The target was the proteolytic subunit of the ATP-dependent Clp protease from lodgepole pine, Pinus contorta. The site lay along a short helix and the neighboring strands and loops, with a little help from the C-terminal region.

Target sequence: MPVGVPKVPFRAPGDEDATWVDLYNRLYRERLLFLAQDINNEIANQLMGLMVYLSAEDANKEIFSFINCPGGSVIPGVGLYRMMQAIVPDVNTICMGVAASMGSFILIGGEMPKRIALPHARVMIHQPASSYYDGSAADFHNESKHVTLVREYITECYIERTGQPEEVIQRDLNRDVFMSATEAQAYGIVDVVAEDPLIFNRFLK

The starting design was a 64-residue minibinder with no reliably predicted position on the target: DEEEEEDFETLATFVSFLLRRLEDKEELRELLEEFEKIVDTHFPNYKDHPRVKEIKEAFKEKLR

Here is the predicted structure of the unmutated complex.
Amino acid sequence: MPVGVPKVPFRAPGDEDATWVDLYNRLYRERLLFLAQDINNEIANQLMGLMVYLSAEDANKEIFSFINCPGGSVIPGVGLYRMMQAIVPDVNTICMGVAASMGSFILIGGEMPKRIALPHARVMIHQPASSYYDGSAADFHNESKHVTLVREYITECYIERTGQPEEVIQRDLNRDVFMSATEAQAYGIVDVVAEDPLIFNRFLK
Amino acid sequence: DEEEEEDFETLATFVSFLLRRLEDKEELRELLEEFEKIVDTHFPNYKDHPRVKEIKEAFKEKLR
Repeated sequence: MPVGVPKVPFRAPGDEDATWVDLYNRLYRERLLFLAQDINNEIANQLMGLMVYLSAEDANKEIFSFINCPGGSVIPGVGLYRMMQAIVPDVNTICMGVAASMGSFILIGGEMPKRIALPHARVMIHQPASSYYDGSAADFHNESKHVTLVREYITECYIERTGQPEEVIQRDLNRDVFMSATEAQAYGIVDVVAEDPLIFNRFLK
Repeated sequence: DEEEEEDFETLATFVSFLLRRLEDKEELRELLEEFEKIVDTHFPNYKDHPRVKEIKEAFKEKLR
């Protein structure tokens, strides 16, 4: 299976429509990545692999990550976030439609001041649900410690990346806080609210 | 249909982005063929859409 081929919205896995595969491969060669689904191990591994490859190809050229993501699995999301921090190229994050829960976590991970929301974008922050762990009593003790550490890490990232006071982040992560693009900018989740043509024209050069 | 329109607008946006960035004429011709095939196969109701016409015109101009 080709590394880094993301899911196409109207194409099932194993589809022999090579035209869609070719389109996404062209986008990847131009350093354009897409998180346009719920985060799982597969998409996170694909995006991390592409980031490593692009970083090795040219550490001085930026990467652009387009986000339309309602959330997803916490551990793969944290892995992807950490990869964005670890590679040398700046990673621009652009919220095209929705960045919710773990999707908004990836959005804040973009390089400052290169976190962008389109004018109609919707952003929602939320702490990973305790339902992420749903195991037996014997496994619960060890998983509870791990879940607590991950939740603390995510909280600290939001504090650092938004500049909001700890108590504001703790409060807002404990409930579903929905924001328009302008509200997300004022909150510190994104740096710029940009029109579609400006984003594409600006980043092509 | 609202979902289909979103998918079409996404396709049109990505193709437009590549069109502006690509300089090699052979790659541009291949991209145009891919775009036309995707529209014919997955978005047949959009063949006469203004964005499809606009994108095809931009390809022809750049391939001149």

All structures and binding effects described here were predicted by computation rather than measured. Each step applied a set of mutations to the parent sequence, meaning the best binder found up to that point.

The first step changed Phe17 to Val in the binder's first helix and Glu34 to His in its second. With the starting design unplaced, neither old residue had contacts to assign. The variant's predicted affinity rose slightly above that of the parent sequence, and both mutations were kept. The binder now had a defined position, with Val17 against target Leu32, and His34 resting on target Thr19 and hydrogen bonding to its backbone. A smaller hydrophobic side chain may have fitted more easily, or removing an acid may have suited this acidic stretch of the target.

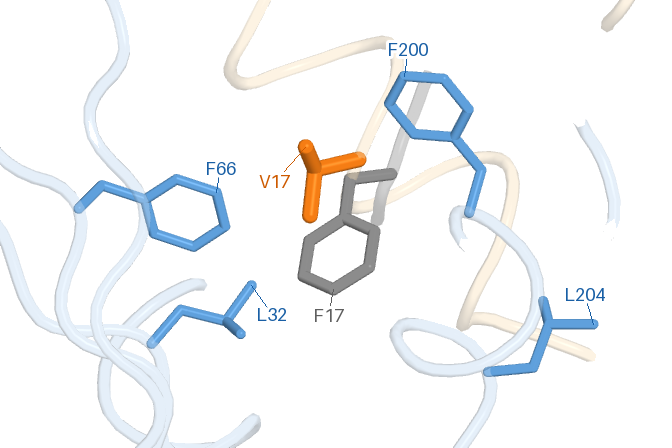
Phe17 to Val, with the old side chain gray, the new one orange, and target Leu32, Phe66, Phe200 and Leu204 blue. These views use one predicted model apiece and draw its polar contacts as dashes; only those that persist from model to model count as bonds in the text.

The second step paired Thr13 to Val in the first helix with His42 to Asp in the second. Thr13 had only grazed target Met96, and His42 target Pro13. For predicted binding, the pair was inconsequential, and the parent sequence stood. In a shifted pose, Val13 packed against target Met96, while Asp42 hydrogen bonded to target Trp20 but sat near target Asp15 and Asp17. Charge repulsion and lost hydrogen bonds to the target backbone may have offset the gains.

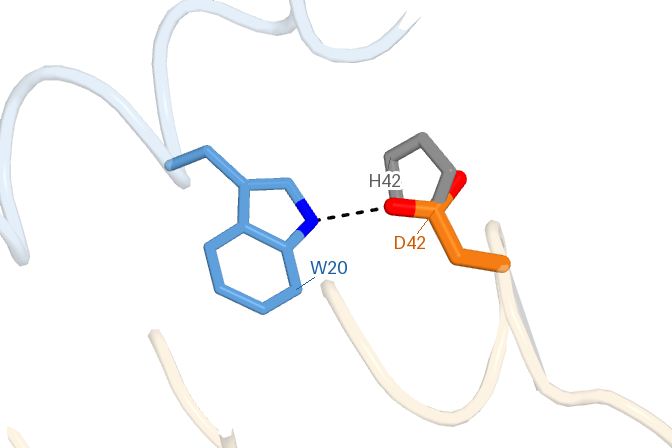
His42 to Asp beside target Trp20, with the old binder laid onto the new pose.

Next came Leu22 to Gln, in the loop between the two helices, and Thr41 to His, in the second helix. Leu22 had lain against target Arg26 and Glu30, while Thr41 had no consistent partner. Against the parent sequence, the variant was predicted to be about equivalent, and it was not kept. It could not be placed with confidence, so no contacts explained the result.

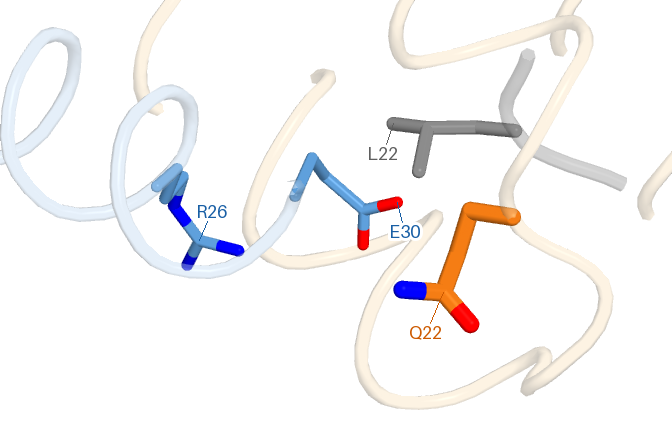
Leu22 to Gln, with target Arg26 and Glu30.

The fourth step combined Arg20 to Tyr, in the first helix, with His42 to Asp. Arg20 had brushed target Asn201 and Leu204, and His42 target Pro13. The computed effect on binding was slightly favorable, and both mutations were carried forward. Tyr20 found no steady partner, but Asp42 again hydrogen bonded to target Trp20, whose indole NH is a good donor for a carboxylate. As the binder shifted, its Ile38 settled onto that tryptophan and its Glu27 formed a salt bridge with target Arg29. The small gain may have come from this reseating.

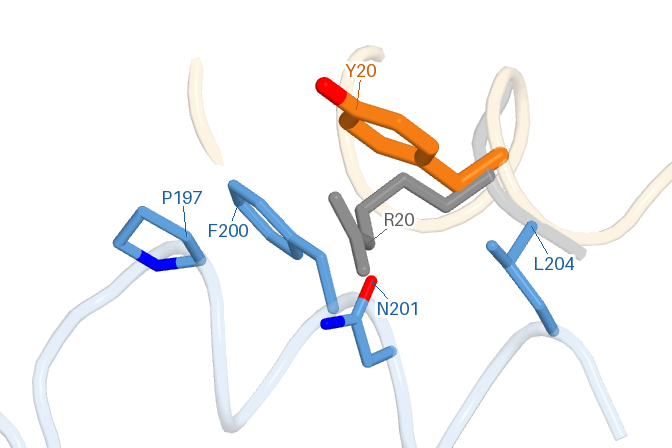
Arg20 to Tyr, with target Pro197, Phe200, Asn201 and Leu204.

The fifth step made Leu22 to Asp in the loop and Lys37 to Leu in the second helix. Leu22 had packed against target Arg26 and Glu30, and Lys37 had just reached target Thr19. The pair was predicted to lower affinity slightly and was dropped. Leu37 remained at the fringe, while Asp22 brought a negative charge close to target Glu30. The pose moved, and binder His34 lost its packing on target Thr19. Trading a nonpolar contact for repulsion was a plausible cause.

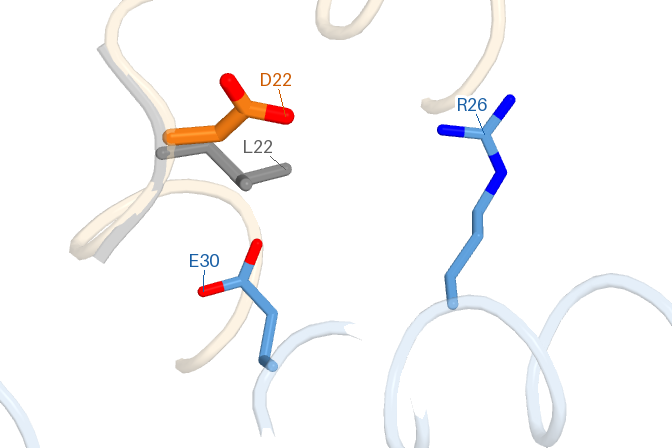
Leu22 to Asp, with target Arg26 and Glu30.

The sixth step introduced Leu19 to Ile in the first helix, and His34 to Ile, Lys37 to Glu and Thr41 to Lys along the second. Leu19 had no regular contact, His34 lay on target Thr19 and Asp22, Lys37 skimmed the same threonine, and Thr41 touched target Glu16. With these mutations the modelled complex was tighter, and all four entered the parent sequence. Ile19 stayed out of contact, and Ile34 kept the histidine's partners. Glu37 packed against and hydrogen bonded to target Thr19, Lys41 formed a salt bridge with target Asp17, and binder Phe43 joined the packing on target Trp20. The second helix probably matched this surface better, although no single mutation could be credited.

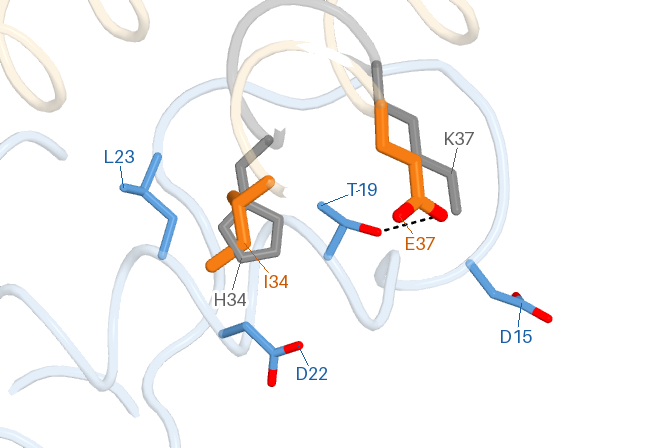
His34 to Ile and Lys37 to Glu, with target Asp15, Thr19, Asp22 and Leu23.

The seventh step made two charge-preserving mutations, Arg21 to Lys in the first helix and Glu27 to Asp in the second. Arg21 had packed and formed a salt bridge with target Glu30, and hydrogen bonded to the target backbone at Glu30 and Phe203. Glu27 had paired with target Arg26. Predicted affinity climbed above that of the parent sequence, and both were kept. Lys21 gave up the arginine's polar bonds and lay against target Glu30 and Leu32. Asp27 retained the salt bridge and also packed against target Arg26. Shorter side chains may have allowed a closer fit that was worth more than the lost bonds.

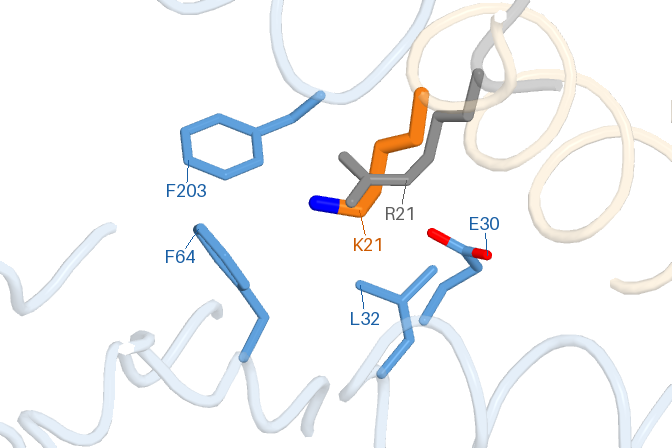
Arg21 to Lys, with target Glu30, Leu32, Phe64 and Phe203.

The eighth step brought Thr13 to Val and Val17 to Phe, both in the first helix. Thr13 had lightly touched target Met96, and Val17 had rested on target Leu32. For predicted binding, the pair was harmful, and it was discarded. Val13 met target Leu118, and Phe17 reached target Phe64, Phe66, Phe200 and Phe203. However, the binder moved, its Leu11 leaving target Trp20 and its Phe14 leaving target Leu23 and Tyr24. The new aromatic cluster apparently did not repay the lost packing on the target helix.

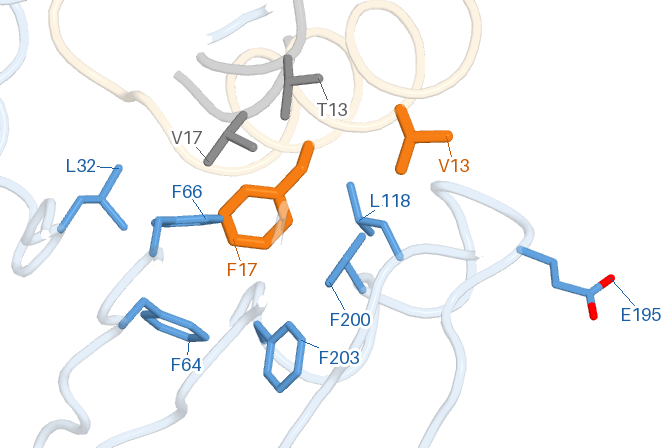
Val17 to Phe and Thr13 to Val, with target residues including Leu32, Phe64, Phe66, Leu118, Phe200 and Phe203.

The ninth step combined Asp7 to Val, early in the first helix, with Leu22 to Glu, Glu37 to Thr and Ile38 to Met. On the target, Asp7 had grazed Pro9, Leu22 had covered Arg26 and Glu30, Glu37 had bonded to Thr19, and Ile38 had packed against Thr19 and Trp20. The variant was predicted to bind far more weakly than the parent sequence and was set aside. In an altered pose, Val7 touched target Val8 and Trp20, and Met38 extended to target Leu23. Thr37 lacked the hydrogen bond, Glu22 sat near target Glu30, and binder Asp27 lost its salt bridge. Repulsion at the loop and a longer side chain at position 38 could each have unseated the binder.

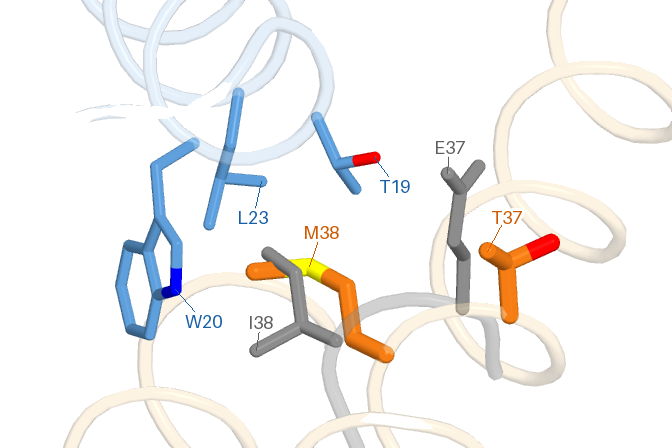
Ile38 to Met and Glu37 to Thr, with target Thr19, Trp20 and Leu23.

The tenth step made Leu11 to Trp, Phe14 to Val, Glu37 to Gln and Ile38 to Trp. Leu11 had leaned on target Trp20, and Phe14 on target Leu23, Tyr24, Leu27 and Phe34. Glu37 and Ile38 had shared target Thr19, with Ile38 also on target Trp20. The computed verdict was strongly unfavorable, and the parent sequence stayed. No dependable pose emerged, so it was only a guess that two bulky rings crowded the target's tryptophan while valine left a hydrophobic patch underfilled.

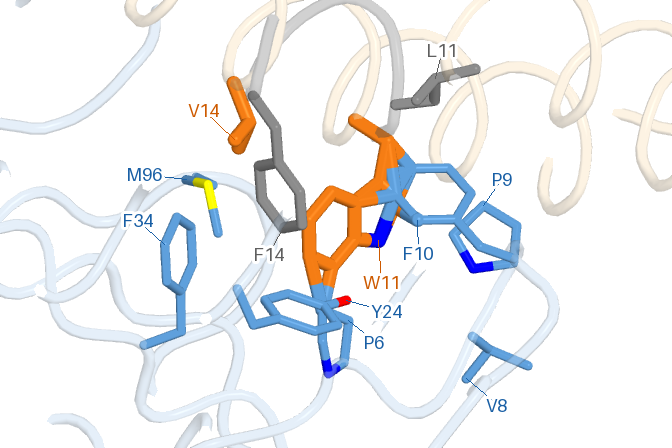
Leu11 to Trp and Phe14 to Val, with target residues including Val8, Phe10, Tyr24 and Phe34.

The eleventh step changed Asp7 to Leu, Leu18 to Tyr and Lys21 to Leu in the first helix, and Ile38 to Val in the second. Asp7 had skimmed target Pro9, and Leu18 had packed against target Arg26, Leu27 and Glu30. Lys21 had touched target Glu30 and Leu32, and Ile38 target Thr19 and Trp20. The set was predicted to lower affinity greatly and was not kept. The binder again could not be placed reliably. Tyrosine may have been too large for position 18, or valine too small for position 38, but no contacts could confirm either idea.

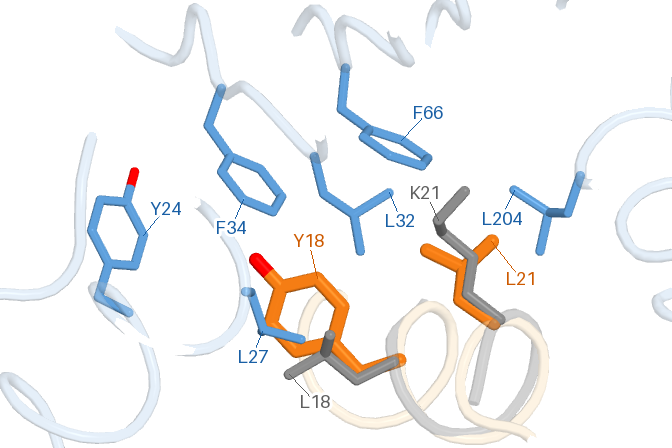
Leu18 to Tyr and Lys21 to Leu near target residues including Tyr24, Leu27, Leu32 and Phe34, with the old binder laid onto the new pose.

The twelfth step paired Asp7 to Gly with Glu37 to Lys. Asp7 had glanced off target Pro9, and Glu37 had hydrogen bonded to target Thr19. With both introduced, the modelled complex was about as tight as before, and the parent sequence was retained. Gly7 only brushed target Val8 and Trp20, and Lys37 scarcely reached target Thr19. The hydrogen bond therefore seemed dispensable, though new packing along the first helix may have masked its loss.

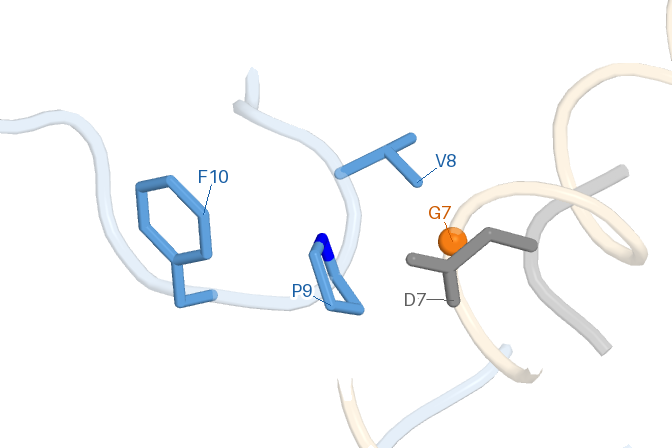
Asp7 to Gly, with target Val8, Pro9 and Phe10.

The thirteenth step introduced Thr10 to Asp and Leu11 to Arg in the first helix, with Ile34 to Ser and Ile38 to Leu in the second. Thr10 had sat on target Phe10, Leu11 on target Trp20, Ile34 on target Thr19, and Ile38 on both of the latter. Expected affinity sank far below that of the parent sequence, and the variant was dropped. There was no trustworthy pose to inspect, but putting charged or small polar groups at packing positions probably eroded the binder's hydrophobic face.

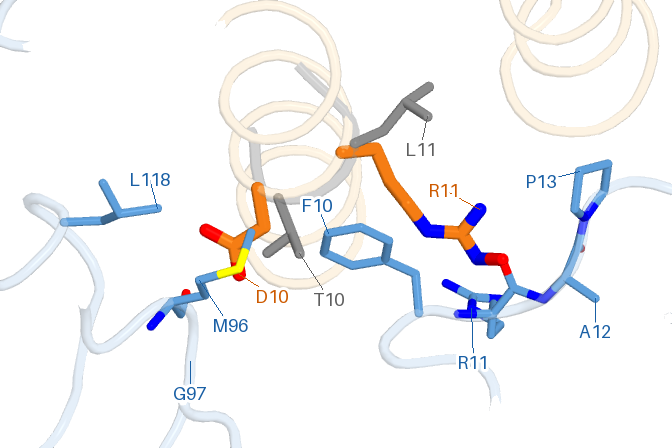
Leu11 to Arg and Thr10 to Asp near target residues including Phe10, Arg11 and Met96, with the old binder laid onto the new pose.

The fourteenth step made Asp7 to Gly, Phe14 to Tyr and Val17 to His in the first helix, and Leu32 to Ile in the second. Asp7 had grazed target Pro9, Phe14 had covered target Leu23, Tyr24, Leu27 and Phe34, and Val17 had touched target Leu32. The binder's own Leu32 had no steady partner. For predicted binding, the set made little difference, and it was not adopted. In a shifted pose, Gly7 formed a backbone hydrogen bond with target Gly4, His17 met target Phe66 and Leu198, and Ile32 stayed uninvolved. Tyr14 kept target Tyr24, Leu27 and Phe34 and added target Pro6 and Val8, suggesting that a similar ring could do much the same job.

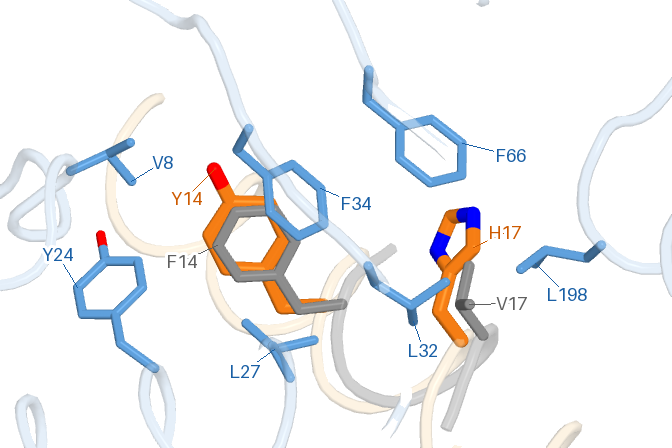
Phe14 to Tyr and Val17 to His, with target residues including Tyr24, Leu27, Phe34, Phe66 and Leu198.

The best design overall was the one made in the seventh step: DEEEEEDFETLATFVSVLIYKLEDKEDLRELLEIFEEIVDKDFPNYKDHPRVKEIKEAFKEKLR

It differed from the start by carrying Val17, Ile19, Tyr20, Lys21, Asp27, Ile34, Glu37, Lys41 and Asp42. Its predicted binding was far better, although confidence in the modelled interface was only moderate.

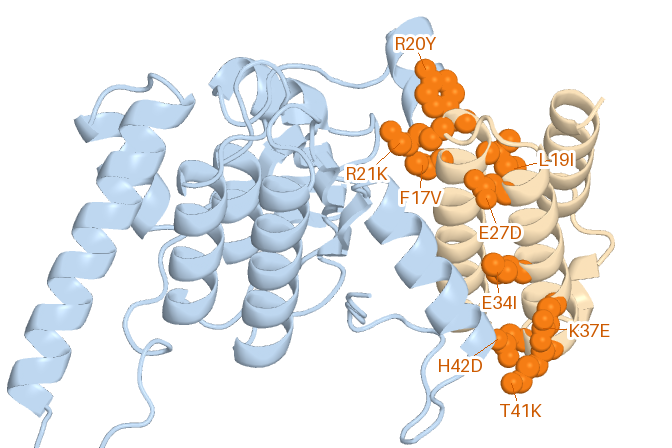
The whole final complex, with the target pale blue, the binder pale orange, and side chains that differ from the start as orange spheres.

For this target, the predictions favored a largely hydrophobic face laid against the target helix that carries Thr19 through Glu30. On the binder, that meant an aromatic ring at position 14 against target Tyr24, Leu27 and Phe34, leucines at 18 and 22 beside target Arg26 and Glu30, and Leu11, Ile38 and Phe43 around target Trp20. A compact Val17 suited target Leu32, as Ile34 suited target Thr19. Around this core, the favored design had Lys21 lying on target Glu30 and Leu32, Asp27 paired with target Arg26, and Asp42 hydrogen bonded to target Trp20. Binder positions 7 and 37 appeared more forgiving.

The predictions disfavored variants with an acid at binder position 22, phenylalanine at 17, a small side chain at 14, or a bulky or charged replacement for Leu11 or Leu18. Every variant that replaced Ile38 also fared far worse. Because mutations always came in groups, these preferences remained inferences, but they suggested that preserving the packing on the target helix mattered more than reaching for new contacts.